The site on oig-1, an immunoglobulin domain-containing protein from Caenorhabditis elegans, posed a mixed chemical problem. Its strands exposed valines and a tyrosine among polar and charged side chains, while the neighbouring loops set hydrophobic residues beside acidic ones. A binder had to cover the greasy parts without burying polar groups that lacked a partner.

Target sequence: KSSHIEDLDFTDHTNGSPKISRSSYFKQDFRLGYKLKLFCESSGNPRPQIVWYHRGVEVNPDHNRTIRFSIHGDTVSSHLEVDPTSIGDKGEYECVATNLKGSRVKKFLTDYQY

Starting binder, a 121-residue nanobody: EVQLLESGGGLVQPGGSLRLSCAASGFLSRFDALSWVRQAPGKGPEWVSGIIVITGQKYYAASVKGRFTISRDNSKNTLYLQMNSLRAEDTAVYYCARKRLDDPDARYDPRGQGTLVTVSS

Predicted complex (target, then binder):
Amino acid sequence: KSSHIEDLDFTDHTNGSPKISRSSYFKQDFRLGYKLKLFCESSGNPRPQIVWYHRGVEVNPDHNRTIRFSIHGDTVSSHLEVDPTSIGDKGEYECVATNLKGSRVKKFLTDYQY
Amino acid sequence: EVQLLESGGGLVQPGGSLRLSCAASGFLSRFDALSWVRQAPGKGPEWVSGIIVITGQKYYAASVKGRFTISRDNSKNTLYLQMNSLRAEDTAVYYCARKRLDDPDARYDPRGQGTLVTVSS
């Protein structure tokens, strides 16, 4: 074990980094004009925060998109709802769970049905 | 590659305040965490405070919580540590460091010479 500062890990990132404990399945199709619902649940210490992305762009709430979260102990659950959906809502979504010790990504692929 | 340079250290009386700066060069990603680490004379390094680049979530060691505030100015790519109510035990060389959160093998990598803070009567 080195005593040099550049060789030390100042936090124990192997204990408490985020894990995805539950989520929507990878493939999540929607009917145009109806709802798309995705969820992602992560645990960690410190408790993680979840950020959603769609096609590489952070999802922000608006009239048609809501993000709701709930907290239980070391666990956060986040639900993304798009309602009503349009053609542009298809494609890749990600939930990214992050705390100081690490980051974990869960991906989803959506497409529409008539 | 990201390079980090510390400044703002000095001599201050107990109860006083000091603001440290850390200038970052290079691009920071959504998976970066930035931290302040300090090393007192004759002691091992101690993690002080950290901030998650994408979320802005801040974290503090118990020994500094309520007295120190970490912050970041995205427009200047600069990390700050506002230190209030300073105590003699805060005397140390302070370093800033980066860690990639998406790499389980990544470690904080302090690369500068640090900035010395001395708290003394």

All structures and outcomes here were predictions from a structural model, plausible but never checked by experiment. Numbering is sequential along each chain rather than by an antibody scheme, and residues belong to the binder unless marked as the target's. Each variant was built on, and compared with, the best design so far, called the reference.

## Variant 1: P104->Q

The complex with P104->Q was predicted to be about as tight as the starting one. Neither proline nor glutamine at this CDR3 position made lasting contact with the target, which probably explains the indifference. The starting design stayed the reference.

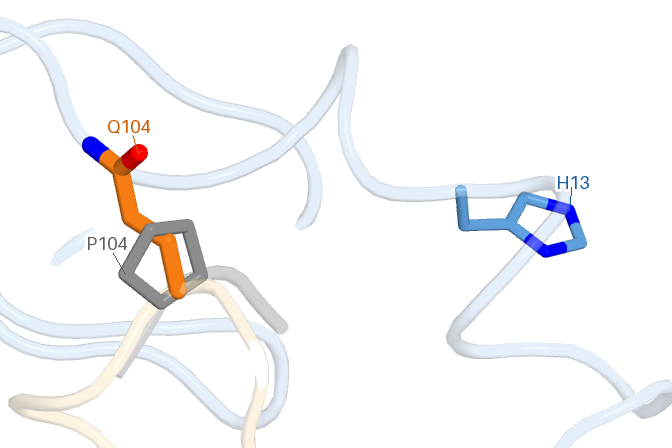
P104->Q near target H13, with the old side chain in gray, the new one in orange and the target in blue. Each close-up shows one of several predicted models, with close polar atoms joined by dashes; only those that persist from model to model count as bonds in the text.

## Variant 2: A106->G and R107->K

The bottom line on A106->G with R107->K was essentially unaffected predicted binding, so neither was kept. In CDR3, A106 had no stable contact, and glycine only grazed target H13. R107 had rested against target D9, whereas lysine brushed target D7, L8, D9 and H13. Keeping a positive charge near this acidic loop may have been enough.

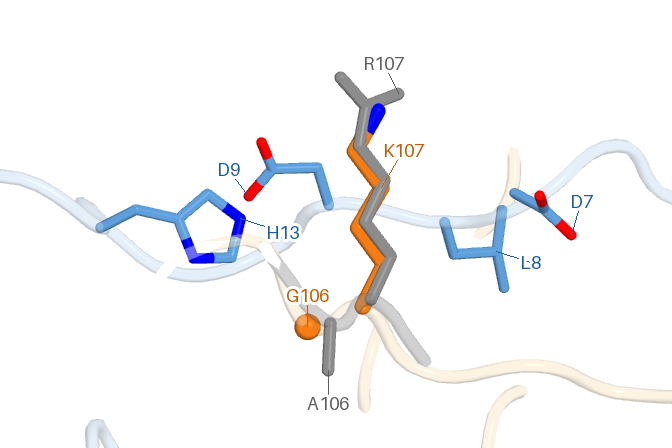
A106->G and R107->K beside target D7, L8, D9 and H13.

## Variant 3: K99->F

Set against the reference, K99->F roughly matched it in the predictions and was not adopted. The CDR3 lysine had lain against target H13, and phenylalanine covered both that residue and target T11. Meanwhile I52 lost target L100 and R107 lost target D9, so gains and losses may have cancelled.

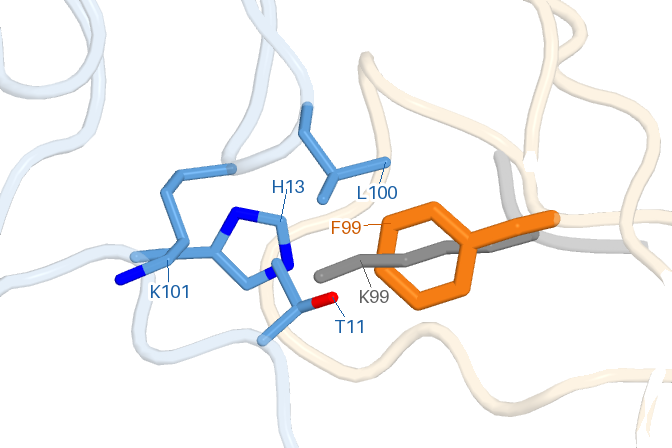
K99->F with target T11, H13, L100 and K101.

## Variant 4: I52->F

The predicted outcome of I52->F for target engagement was a large loss, and it was discarded. I52 in CDR2 had sat against target T98 and L100. With phenylalanine, the binder could not be placed reliably. A rigid ring may simply have been too big for the space.

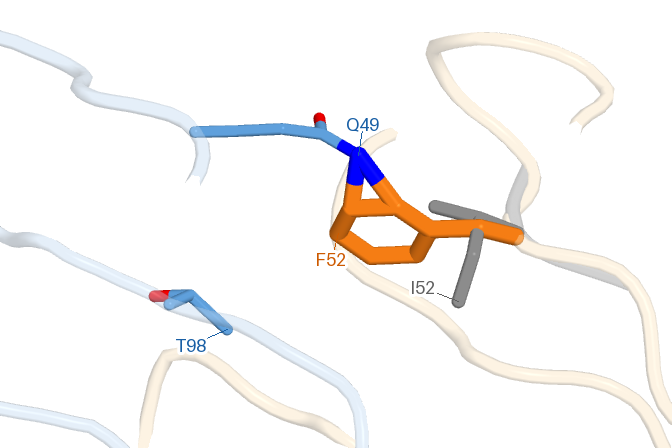
I52->F near target Q49 and T98, with the old binder superimposed on the new pose.

## Variant 5: Q57->K and D105->N

The binder bearing Q57->K and D105->N was expected to form a looser complex, so the reference stood. Q57 in CDR2 had hydrogen-bonded to target Q49; lysine kept the packing but lost the bond. Position 105 in CDR3 had no persistent contact either way. The missing bond was the likelier culprit, although this pair did not separate the two changes.

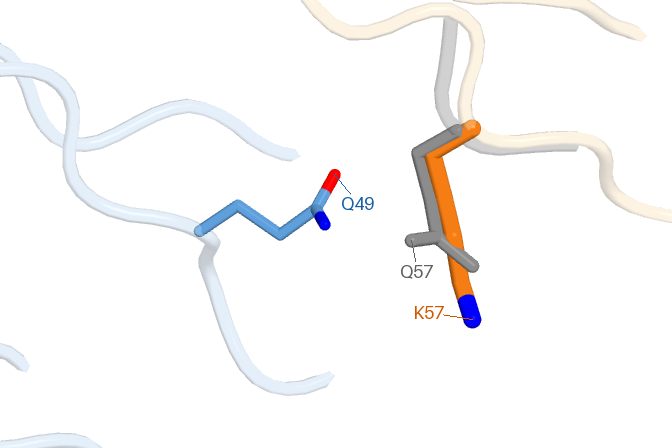
Q57->K beside target Q49.

## Variant 6: L101->T

L101->T came down to poorer predicted binding and was dropped. This CDR3 leucine had lain over target G102 while its backbone hydrogen-bonded to the backbone of target S103. Threonine left the binding arrangement uncertain. It could in principle make the same backbone bond, so leucine's larger nonpolar side chain probably helped hold that pairing in place.

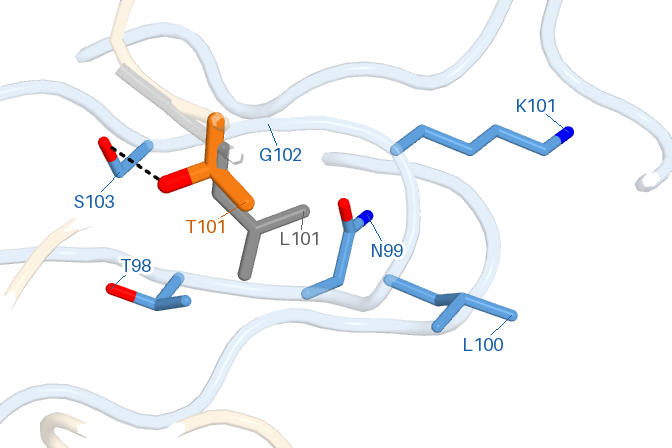
L101->T alongside target residues T98 through S103.

## Variant 7: R30->Y

R30->Y fell far short of the reference in the predictions and was rejected. R30 in CDR1 had done two jobs, leaning on target Y53 and forming a salt bridge with target E94. No trustworthy pose emerged with tyrosine, which might pack against another ring but cannot supply a positive charge.

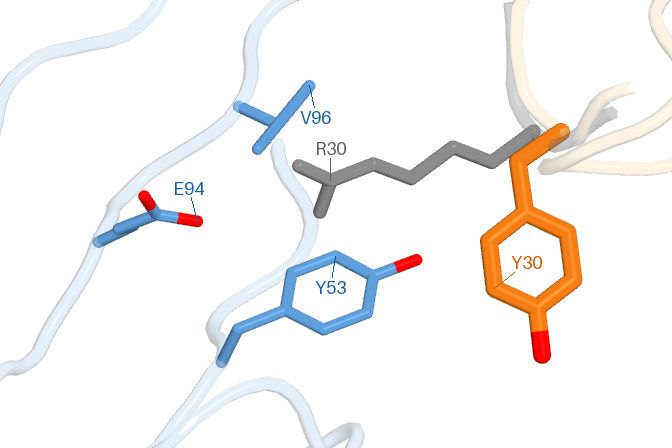
R30->Y with target Y53, E94 and V96.

## Variant 8: Q57->L

The computed effect of Q57->L on engagement was a slight loss, so glutamine stayed. Leucine still touched target Q49 but had no polar group to bond with it. This single change suggested that the hydrogen bond was worth a modest amount.

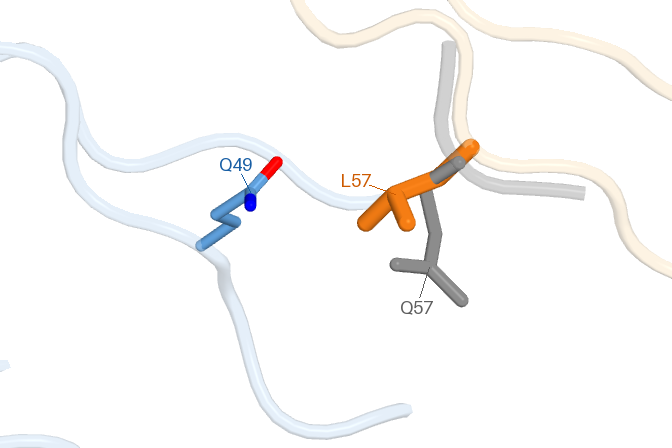
Q57->L next to target Q49.

## Variant 9: K99->R

With K99->R, the complex was predicted to be tighter, and this variant became the reference. Arginine kept lysine's packing against target H13 and added a hydrogen bond to it, while framework V37 picked up target I5. The longer reach and extra donors of arginine plausibly offered something that neither lysine nor phenylalanine had.

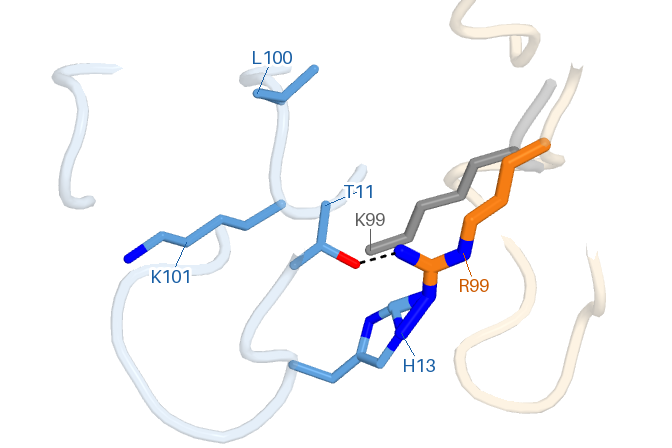
K99->R among target T11, H13, L100 and K101.

## Variant 10: I54->P and R107->K

On balance, I54->P with R107->K left predicted binding unaffected, and the pair was not kept. I54 in CDR2 had covered target V51, Y53, V96 and T98, of which proline only skimmed the tyrosine. R107 had just grazed target E6 in this reference, whereas lysine formed a salt bridge with target D7 and touched target D9. Y108 also gained a backbone bond to target L8, and R99 lost its bond to target H13. These shifts may have offset each other.

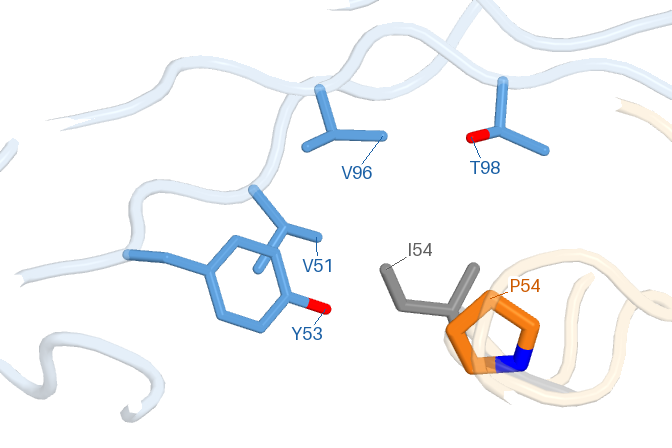
I54->P facing target V51, Y53, V96 and T98.

## Variant 11: I54->L

I54->L outperformed the reference in the predictions and was carried forward alongside K99->R. The contacts did not explain why: isoleucine had reached target V51, Y53, V96 and T98, while leucine held only target V51. Moving the branch point away from the backbone might have eased the fit, but that is conjecture.

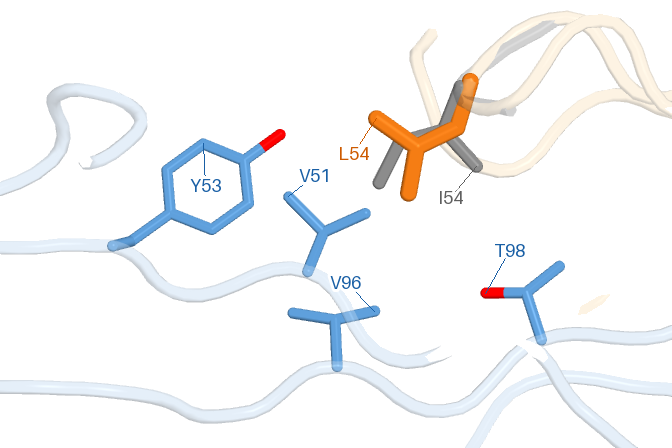
I54->L facing target V51, Y53, V96 and T98.

## Variant 12: D105->N and R107->K

For modelled engagement, D105->N with R107->K made no real difference, and the reference stood. Position 105 again had no regular partner. Lysine shifted the salt bridge at 107 from target D9 to target D7, and Y108 gained packing and a backbone bond with target L8. In a possible trade, R99 lost hydrogen bonds to the backbone of target L100 and K101.

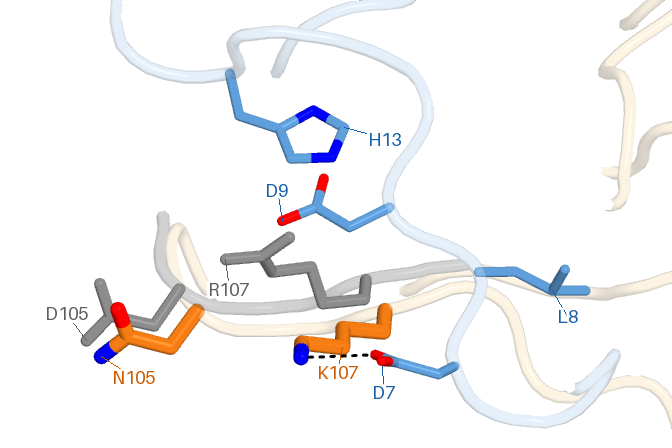
D105->N and R107->K near target D7, L8, D9 and H13.

## Variant 13: T55->Y

The complex carrying T55->Y was predicted to be far looser, and the change was discarded. The small CDR2 threonine had nestled against target Q49, and tyrosine gave no dependable placement of the binder. As at position 52, crowding by a bulky ring was a reasonable guess.

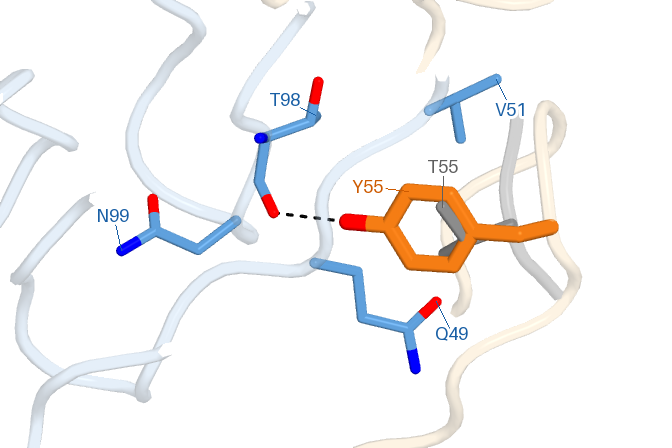
T55->Y with target Q49, V51, T98 and N99.

## Variant 14: Q57->T

The upshot of Q57->T was about the same predicted binding, so glutamine remained. Threonine's hydroxyl can donate and accept hydrogen bonds, and the bond to target Q49 survived. Together with the lysine and leucine variants, this suggested that the bond mattered more than the particular residue making it.

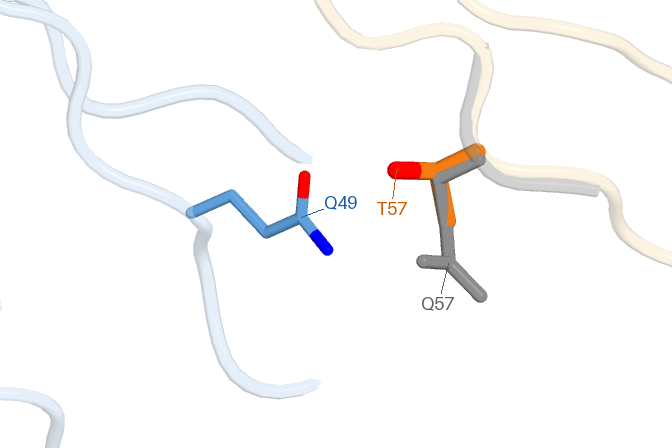
Q57->T beside target Q49.

## Variant 15: A33->L and R107->K

A33->L with R107->K edged past the reference in the predictions, and both were carried forward. A33 in CDR1 had scarcely reached target L100, and leucine lightly met target F10 as well. Lysine gave up arginine's salt bridge to target D9 for glancing contact with target E6 and D7. Elsewhere, packing was both gained and lost. R107->K had appeared only in neutral pairs before, which hinted at the leucine, but neither change was tested alone.

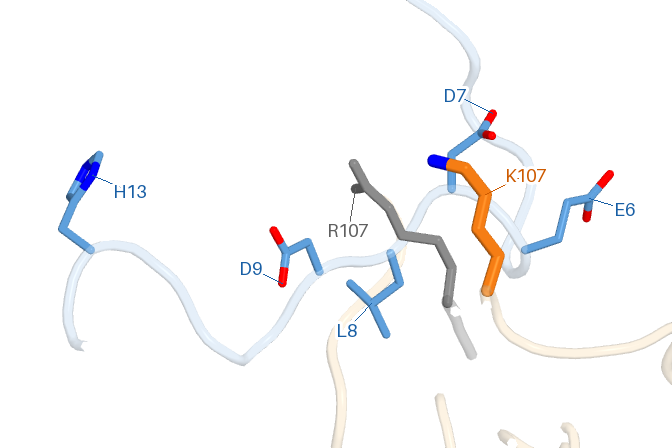
R107->K near target E6, D7, L8, D9 and H13.

## Variant 16: F31->H

The result of F31->H was a loss of predicted engagement, and phenylalanine was retained. F31 in CDR1 had spanned target S103 and V105. Histidine kept the serine contact and added a hydrogen bond there, but let go of the valine. Nonpolar coverage apparently counted for more than the new bond.

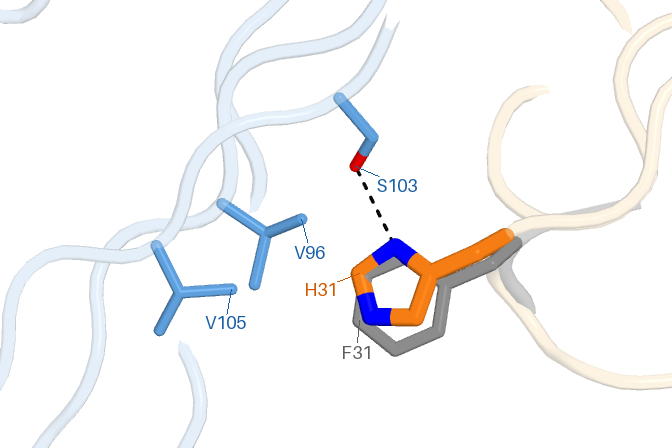
F31->H with target V96, S103 and V105.

## Variant 17: L54->P

The complex with L54->P was expected to be about as tight as the reference, which kept its leucine. L54 by now touched target V51, Y53 and V96, while proline hardly reached even target Y53. New contacts elsewhere, including a bond from R99 to target T11, may have compensated. Again, the extent of packing at 54 was a poor guide to the outcome.

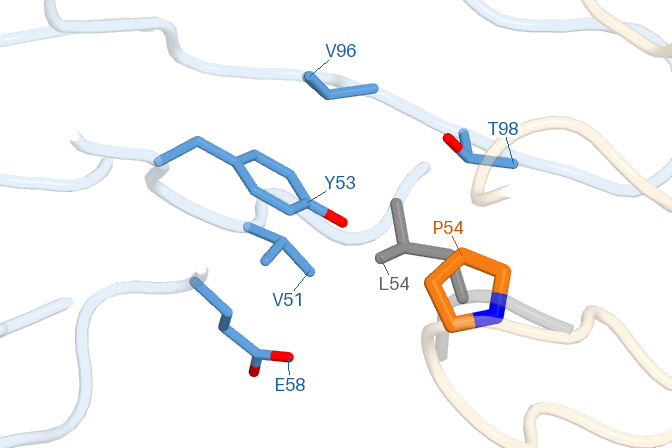
L54->P near target V51, Y53, E58, V96 and T98.

## Variant 18: R30->M and R99->Q

The verdict on R30->M with R99->Q was much poorer predicted binding, and both were dropped. No convincing pose was found. Methionine could not reproduce the salt bridge from R30 to target E94, whereas R99 had only been brushing target L100 and K101. Given R30->Y, position 30 was the stronger suspect, though glutamine could have contributed.

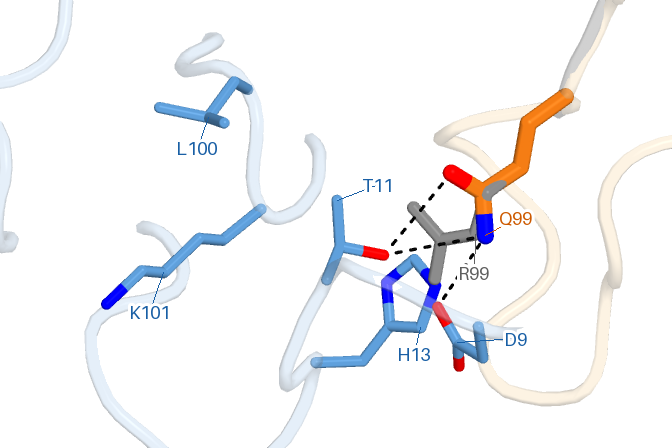
R99->Q among target D9, T11, H13, L100 and K101.

## Variant 19: I52->T, K58->P and D105->N

The set I52->T, K58->P and D105->N slightly outperformed the reference in the predictions and replaced it. I52 had pressed against target T98 and N99, which threonine touched only lightly, and Y59 gained packing with target N99. Positions 58 in CDR2 and 105 in CDR3 had no sustained contact before or after. Proline may have adjusted the backbone next to Y59, but no single change could be credited.

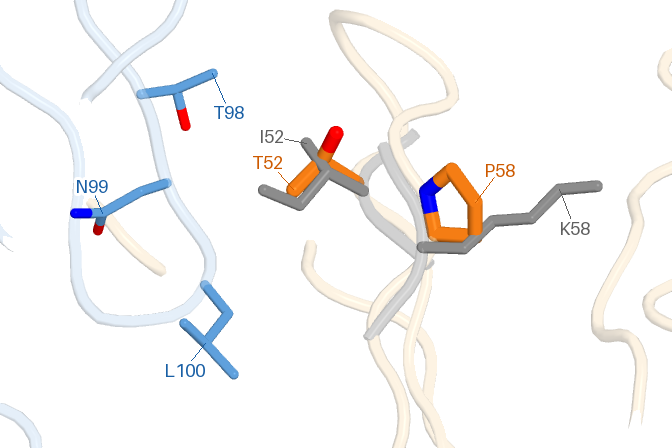
I52->T and K58->P near target T98, N99 and L100.

## The best design and what the target favored

Variant 19 was the best overall, carrying A33->L, I52->T, I54->L, K58->P, K99->R, D105->N and R107->K. It was predicted to bind far better than the starting design, with moderate confidence in the modelled interface.

Final sequence: EVQLLESGGGLVQPGGSLRLSCAASGFLSRFDLLSWVRQAPGKGPEWVSGITVLTGQPYYAASVKGRFTISRDNSKNTLYLQMNSLRAEDTAVYYCARRRLDDPNAKYDPRGQGTLVTVSS

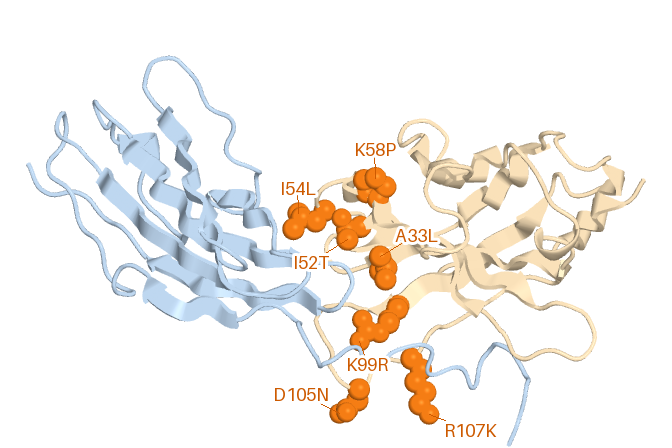
The whole final complex, with the target in pale blue, the binder in pale orange and side chains that differ from the start as orange spheres.

Across the target's strands, the predictions favored arginine at binder position 30 for target Y53 and E94, phenylalanine at 31 for target S103 and V105, and leucine at 101, where the two backbones paired. Position 57 did best with a side chain that hydrogen-bonded to target Q49, either glutamine or threonine. Leucine over isoleucine at 54 and arginine over lysine at 99 were the only gains isolated by single changes, although proline later matched that leucine and the R99 contacts did not persist.

The target's loops were met by hydrophobic and aromatic residues. Binder V37 and P45 covered target I5 and L8, W47 and Y108 met target F10, and L33, W47 and Y59 surrounded target L100. Of these binder positions only 33 was varied, so their importance was inferred from the structure. Positions 104 to 107 appeared tolerant of the changes tried.

The predictions argued against removing the charge at 30, putting polar residues in place of F31 or L101, giving up the hydrogen bond at 57, and introducing large aromatic rings at 52 or 55, where compact side chains were favored.